# Fitting a nanobody to an SH3b domain

How does a binder grip a surface where aromatic rings lie among positively charged side chains? Rings invite nonpolar contact, while charges are costly to bury without a partner. This is the problem posed by our target, an SH3b domain-containing protein from Synechococcus elongatus.

Target sequence: MLSTLLLSTLLASVPEPPKTACAPLVNYPARVTTYYDRSRVFLRSSPDRKDWRNIKGSILNGRSGMVLQEQEVNQELWYLVEFTRGANDQYQGWIRSDYLAGQHCGVVATP

Starting nanobody: QVQLVESGGGLVQPGGSLRLSCAASGFTISDNIMTWVRQAPGKGPEWIAVILPNGRIFRTDSTKGRFTISRDNAKNTLYLQMTSLKPEDTALYYCAKWEIGEDDLRYRGPGTQVTVSS

Here is the predicted structure of the unmutated complex.
Amino acid sequence: MLSTLLLSTLLASVPEPPKTACAPLVNYPARVTTYYDRSRVFLRSSPDRKDWRNIKGSILNGRSGMVLQEQEVNQELWYLVEFTRGANDQYQGWIRSDYLAGQHCGVVATP
Amino acid sequence: QVQLVESGGGLVQPGGSLRLSCAASGFTISDNIMTWVRQAPGKGPEWIAVILPNGRIFRTDSTKGRFTISRDNAKNTLYLQMTSLKPEDTALYYCAKWEIGEDDLRYRGPGTQVTVSS
């Protein structure tokens, strides 16, 4: 079936979402990884993407934090990640697995 | 079918103001997280501002408070009020409906060009 949306859309400039090779792991660091370099992801008080009331703030692409917990909700994998802002300011939030890359893979296994 | 159509762009002198509009159809703006994004020549998309269903707003620091997102729920229309415009604000501006993902730009309009030049 010809999709008229494909013919009229400007989605050609939007890249495909990256797929991370390294799933986050509890007690290891992970890096926020978004589709676009200058993007952000929400930090949420609970692992529920349909509950916009749980949005506490956002965090920039490329920031690293410590994975504290893992939870699967409705077939979606979520991680509770703790970040540091300055010397005495720590904060945490739930982030979907789509937006995180573990920092324990590949580098450790280099021969 | 989700559609978003931006308007209100144009050529403006530095220090000027513009209000961009984004007319939405196929869904209700006030039930969704709505955002403005811009893409300058030679750069990737830059997230500017988001408005939540309850009206709460998050903005990027890079615009230093010069840009304000708002909406008119009766007209199903999203707005971006831009003030104190600078040449570095020159970009294609588009609105997007964030599907449950936070930086998912699959539901966006074609954009409206803003050019800030003397």
């Amino acid at each position: 079936m010809l999709s008229t949306l494909l013919l009229s859309t400007l989605l050609a400039s939007v890249p495909e979402p990256p797929k991370t090779a390294c799933a986050p792991l509890v007690n290891y660091p992970a890096r926020v990884t978004t589709y676009y370099d200058r993007s952000r992801v929400f930090l949420r008080s609970s692992p529920d993407r349909k509950d916009w009331r749980n949005i506490k703030g956002s965090i920039l692409n490329g920031r690293s934090g410590m994975v504290l917990q893992e939870q699967e909700v409705n077939q979606e994998l979520w991680y509770l990640v703790e970040f540091t802002r300055g010397a005495n300011d720590q904060y945490q939030g739930w982030i979907r697995s789509d937006y995180l890359a573990g920092q324990h893979c590949g580098v450790v296994a280099t021969p | 079918q989700v559609q978003l159509v931006e308007s209100g762009g144009g050529l403006v002198q530095p220090g000027g103001s513009l209000r961009l509009s984004c007319a939405a159809s196929g869904f209700t703006i006030s039930d969704n997280i709505m955002t403005w994004v811009r893409q300058a020549p030679g750069k990737g998309p830059e997230w500017i501002a988001v408005i939540l269903p309850n009206g709460r707003i998050f903005r990027t620091d890079s615009t230093k408070g010069r840009f304000t997102i708002s909406r008119d729920n009766a007209k199903n229309t999203l707005y971006l009020q831009m003030t104190s415009l600078k040449p570095e604000d020159t970009a294609l501006y588009y609105c997007a409906k964030w599907e449950i993902g936070e930086d998912d730009l699959r539901y966006r309009g074609p954009g409206t060009q803003v050019t800030v030049s003397s």

Numbering runs sequentially along each chain, without an antibody scheme, and CDR1 to CDR3 are the binder's variable loops. Every structure and effect on binding here is a model's prediction, presumably sensible but not measured. Each design is built from and compared with the baseline, the best design so far.

## Serine in place of Phe58

Q: What does serine in place of Phe58 do in CDR2?

A: It ranks worse. Phenylalanine lies against target Ile55, Lys56 and Gly57, and with serine the binder cannot be placed reliably. A small polar group probably covers this stretch poorly.

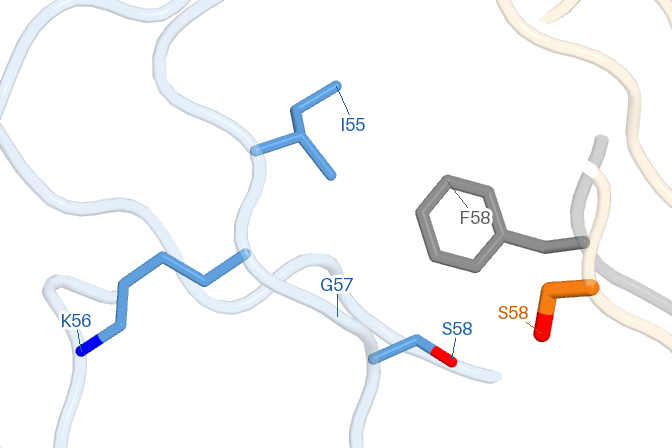
Serine (orange, new) in place of Phe58 (gray, old), with target Ile55, Lys56, Gly57 and Ser58 (blue). The close-ups each come from a single predicted structure, whose polar contacts are dashed; the text counts only contacts that most of the models share.

## Aspartate in place of Asn54

Q: How does aspartate in place of Asn54, also in CDR2, fare?

A: It outperforms the start in silico and becomes the baseline. Both residues rest on target Trp52, while binder Asp103 loses its contact with target Thr34 and hydrogen bond to Ser39. These contacts do not explain the gain, though negative charge may suit the basic surroundings.

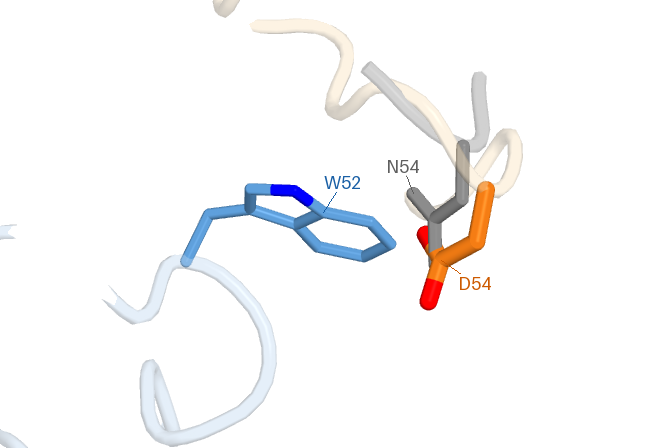
Aspartate in place of Asn54, beside target Trp52.

## Histidine in place of Pro53

Q: What about histidine in place of the neighboring Pro53?

A: This is expected to hurt greatly. Proline sits against target Trp52, and histidine leaves no dependable pose. Proline's compact ring may both fit the tryptophan and shape the loop.

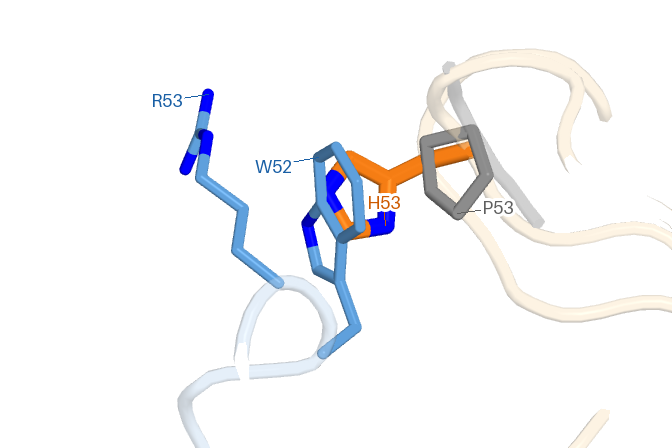
Histidine in place of Pro53, overlaid on the baseline pose with target Trp52 and Arg53.

## Serine in place of Leu52

Q: What follows from serine in place of Leu52 in CDR2?

A: The design ranks far worse. Leucine meets target Ile55, a hydrophobic pairing that serine probably cannot reproduce, and the modelled complex becomes uncertain.

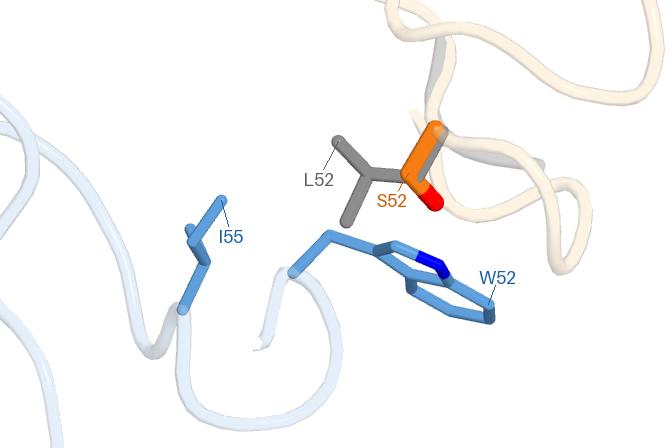
Serine in place of Leu52, overlaid on the baseline pose with target Trp52 and Ile55.

## Histidine in place of Phe58

Q: How does histidine in place of Phe58 compare?

A: It underperforms in silico. Phenylalanine's contact with target Ile55 through Gly57 gives way to an unresolved placement. Together with serine, this suggests that the position prefers a nonpolar side chain, and a ring alone is insufficient.

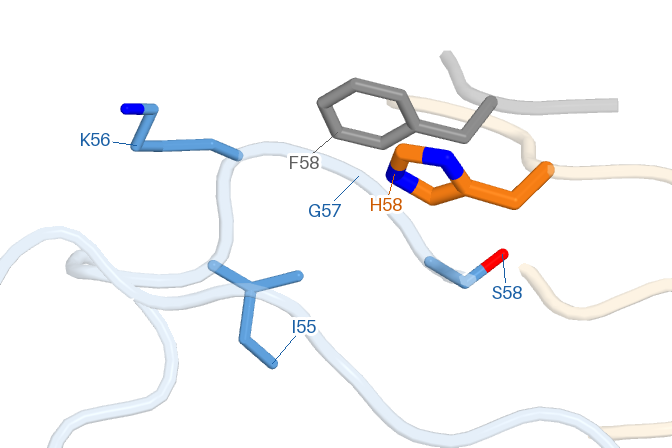
Histidine in place of Phe58, beside target Ile55 through Ser58.

## Aspartate in place of Pro53, tryptophan in place of Ile100

Q: What happens with aspartate in place of Pro53 and, in CDR3, tryptophan in place of Ile100?

A: The pair ranks far worse. In the baseline, proline touches target Trp52 and the Ile100 backbone hydrogen-bonds to target Arg96. The variant has no trustworthy pose. Losing proline is a plausible cause, but the mutations are not separated.

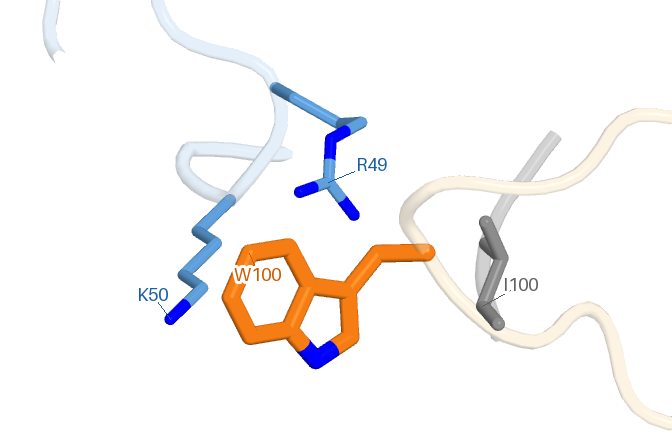
Tryptophan in place of Ile100, overlaid on the baseline pose with target Arg49 and Lys50.

## Phenylalanine in place of Ile33, isoleucine in place of Leu52

Q: Suppose we combine phenylalanine in place of Ile33, in CDR1, with isoleucine in place of Leu52?

A: Together they are expected to hurt badly. Ile33 contacts target Phe42 and Trp52, and Leu52 contacts target Ile55. Their replacements cannot be positioned with confidence. Both remain hydrophobic, so shape is the likelier problem.

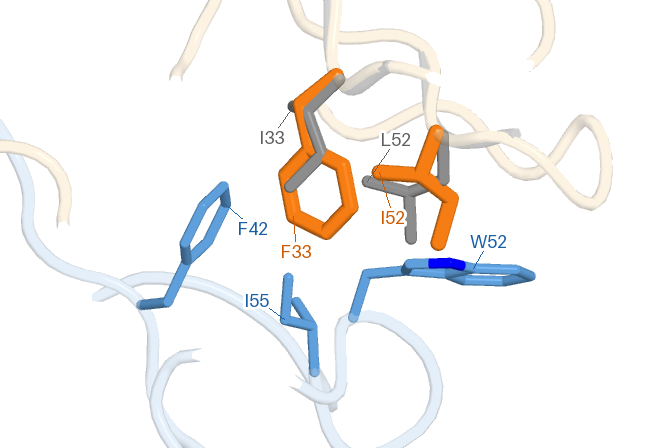
Phenylalanine in place of Ile33 and isoleucine in place of Leu52, overlaid on the baseline pose with target Phe42, Trp52 and Ile55.

## Tryptophan in place of Arg56

Q: Where does tryptophan in place of Arg56, in CDR2, rank?

A: Far worse than the baseline. Arginine hydrogen-bonds to the backbone of target Ile55, whereas tryptophan yields no convincing arrangement. Its rigid ring may lack arginine's flexible reach.

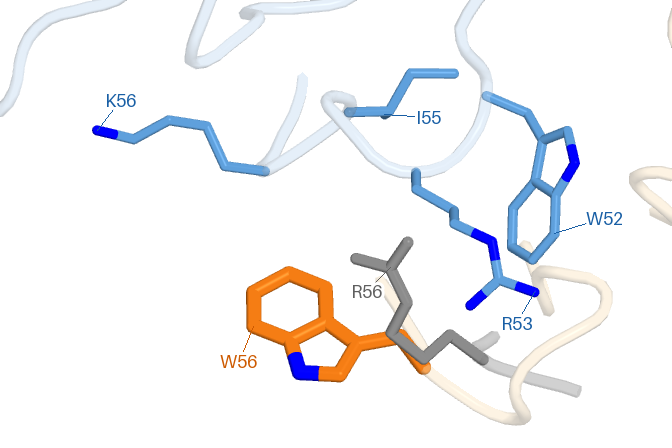
Tryptophan in place of Arg56, near target Trp52, Arg53, Ile55 and Lys56.

## Glycine in place of Asp54, serine in place of Asp103

Q: What comes of glycine in place of Asp54 plus serine in place of Asp103, in CDR3?

A: The design underperforms severely in silico. Asp54 rests on target Trp52, while Asp103 hydrogen-bonds to target Tyr99 and the Tyr35 backbone. Without them the docking is uncertain, and either loss could be responsible.

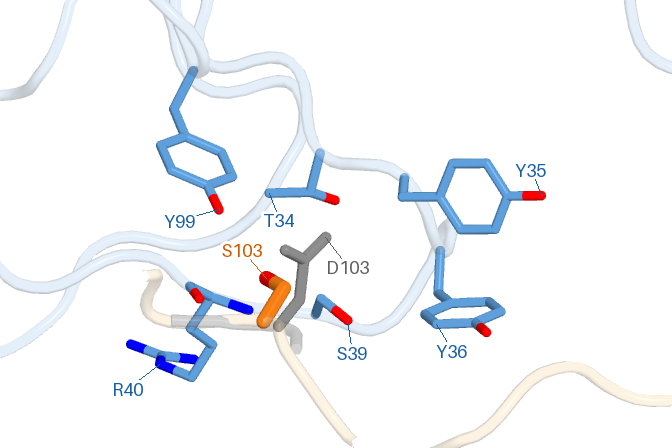
Serine in place of Asp103, overlaid on the baseline pose with target Tyr35, Ser39 and Tyr99.

## Tyrosine in place of Ile100, phenylalanine in place of Asp103

Q: How does CDR3 respond to tyrosine in place of Ile100 and phenylalanine in place of Asp103?

A: The ranking is about level, so the baseline stays. Position 100 trades its backbone bond to target Arg96 for contact with Arg49 and Lys50, and position 103 trades its hydrogen bonds for contact with target Tyr36. The binder shifts, parting Ile33 from target Phe42 and Phe58 from target Lys56. Gains and losses may cancel.

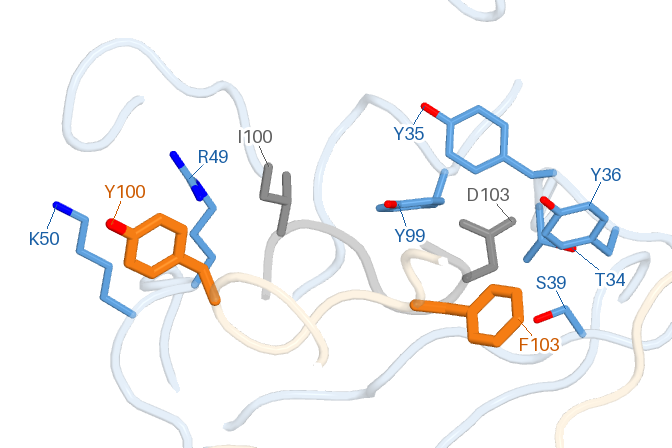
Tyrosine in place of Ile100 and phenylalanine in place of Asp103, with target Tyr35, Tyr36, Arg49, Lys50 and Tyr99.

## Leucine in place of Phe58, tyrosine in place of Ile100

Q: And leucine in place of Phe58 with tyrosine in place of Ile100?

A: This pair is expected to help, and both mutations enter the baseline. Leucine keeps contact with target Gly57 and exchanges Ile55 and Lys56 for Phe42. Tyrosine again gives up the bond to target Arg96 and lies against Arg49 and Lys50, whose long cationic side chains can suit an aromatic ring. Neither mutation can claim the credit alone.

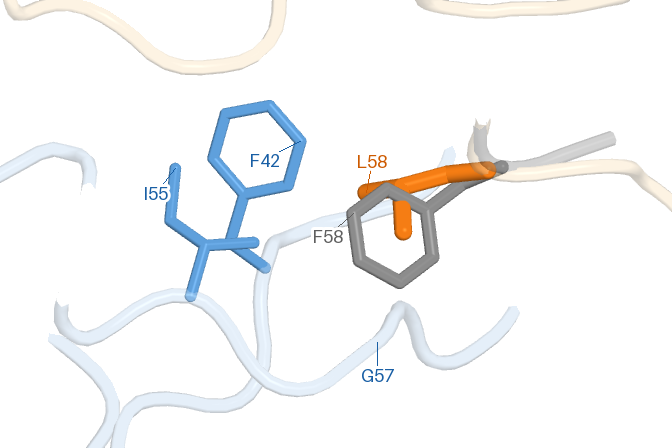
Leucine in place of Phe58, with the old binder overlaid on the new pose near target Phe42, Ile55 and Gly57.

## Aspartate in place of Trp98

Q: What is the effect of aspartate in place of Trp98 in CDR3?

A: It ranks better and is carried forward. Contact with target Phe42 gives way to a salt bridge with target Arg40. Binder Trp47 also gains a backbone hydrogen bond with target Arg38, and binder Glu102 one with target Arg40. The ring may be dispensable because binder Ile33, Val50 and Leu58 still cover that phenylalanine.

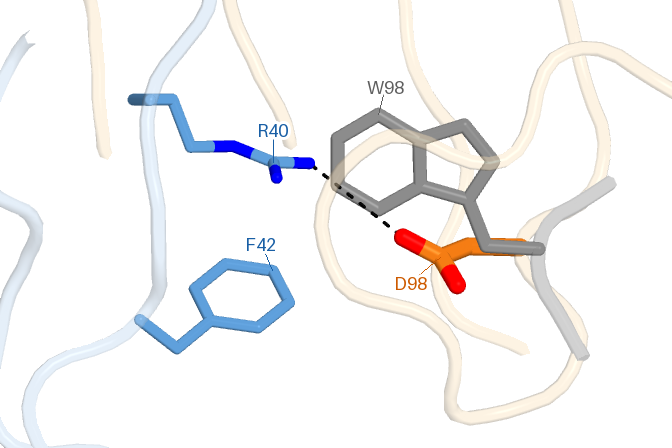
Aspartate in place of Trp98, beside target Arg40 and Phe42.

## Phenylalanine in place of Ile33

Q: What does phenylalanine in place of Ile33 do alone?

A: It makes little difference in silico and is not kept. The ring retains target Phe42 and Trp52 and adds Ile55, but the pose moves and binder Glu102 loses its salt bridge to target Arg44. This casts suspicion on isoleucine at 52 in the earlier pair, although the baseline has since changed.

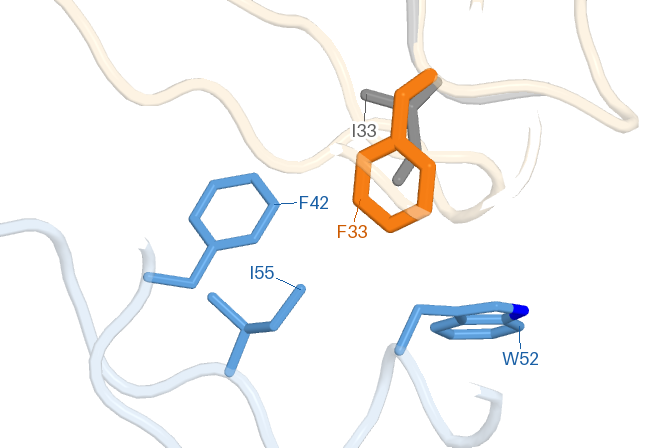
Phenylalanine in place of Ile33, with the old binder overlaid on the new pose near target Phe42, Trp52 and Ile55.

## Serine in place of Asp103

Q: How does serine in place of Asp103 fare by itself?

A: It is expected to hurt. Aspartate's hydrogen bonds to target Tyr35 and Tyr99 are replaced by bonds to target Ser39 and Arg40, and binder Glu102 loses its bonds to target Arg40 and Phe42. The new network apparently does not compensate.

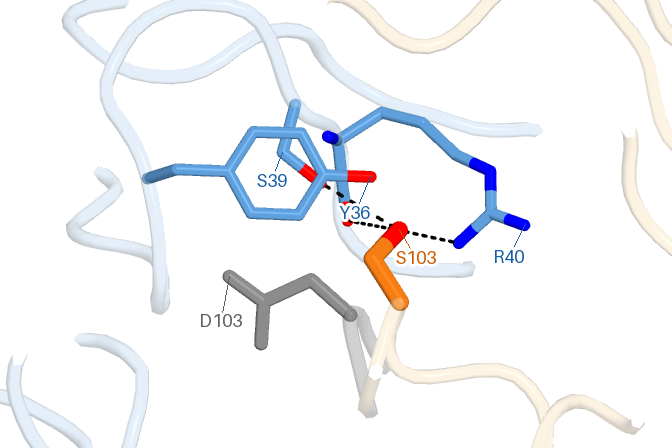
Serine in place of Asp103, with the old binder overlaid on the new pose near target Tyr36, Ser39 and Arg40.

## Tryptophan in place of Asp54

Q: What should we expect from tryptophan in place of Asp54?

A: It underperforms by a wide margin in silico. Tryptophan keeps target Trp52 and reaches Arg53, but binder Glu102 loses its links to target Phe42 and Arg44. Added bulk or lost charge may unsettle the wider interface.

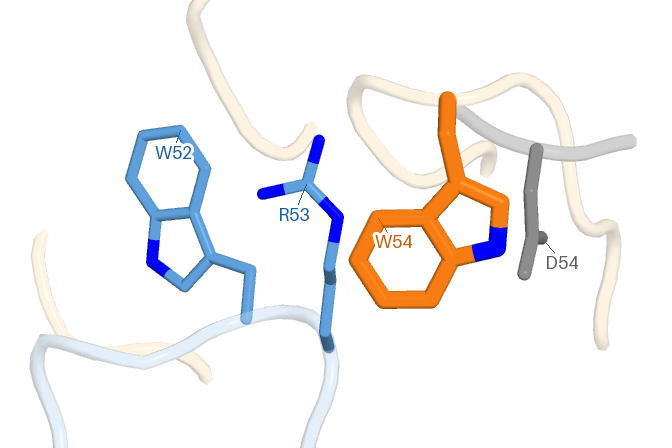
Tryptophan in place of Asp54, beside target Trp52 and Arg53.

## Glycine in place of Asp103

Q: Where does glycine in place of Asp103 land?

A: It ranks far worse. Glycine only grazes target Tyr36 and Ser39, the bonds to target Tyr35 and Tyr99 vanish, and binder Glu102 again loses hydrogen bonds. Aspartate probably anchors this part of CDR3.

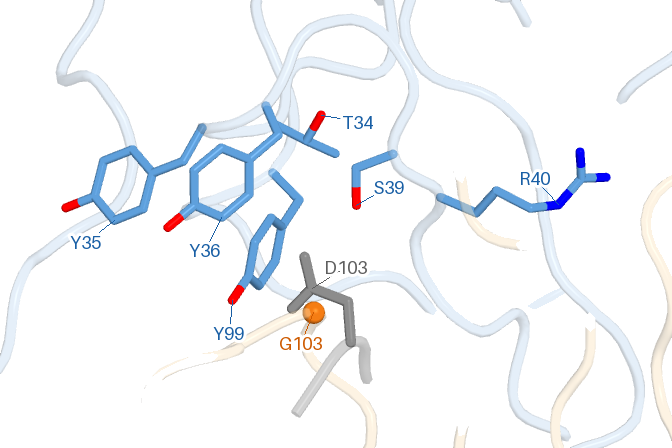
Glycine in place of Asp103, near target Tyr35, Tyr36, Ser39 and Tyr99.

## What the target wants

The best design ranks far better than the start and has a confidently predicted interface. It carries aspartate in place of both Asn54 and Trp98, leucine in place of Phe58, and tyrosine in place of Ile100.

Final sequence: QVQLVESGGGLVQPGGSLRLSCAASGFTISDNIMTWVRQAPGKGPEWIAVILPDGRILRTDSTKGRFTISRDNAKNTLYLQMTSLKPEDTALYYCAKDEYGEDDLRYRGPGTQVTVSS

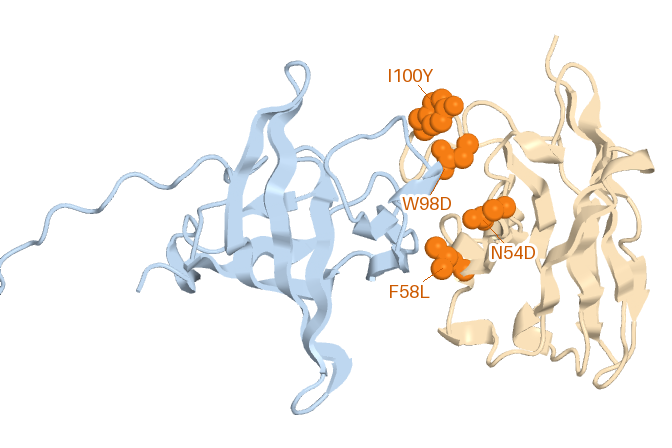
The final complex, with the target pale blue, the binder pale orange and side chains that differ from the start as orange spheres.

The predictions favor a nonpolar patch of binder Ile33, Val50, Leu52, Pro53 and Leu58 over target Phe42, Trp52 and Ile55. Beside it, they favor a small acid at binder position 54 and arginine at 56 to reach the target backbone. Tyrosine at 100, against target Arg49 and Lys50, is favored in combination with Leu58.

They also favor acids with defined partners. Binder Glu46, Asp98 and Glu102 pair with target Arg38, Arg40 and Arg44 respectively, although the glutamates are never varied, and binder Asp103 hydrogen-bonds to target Tyr35 and Tyr99.

The predictions discourage polar residues at binder positions 52 and 58, replacing Pro53, tryptophan at 54 or 56, and shortening Asp103.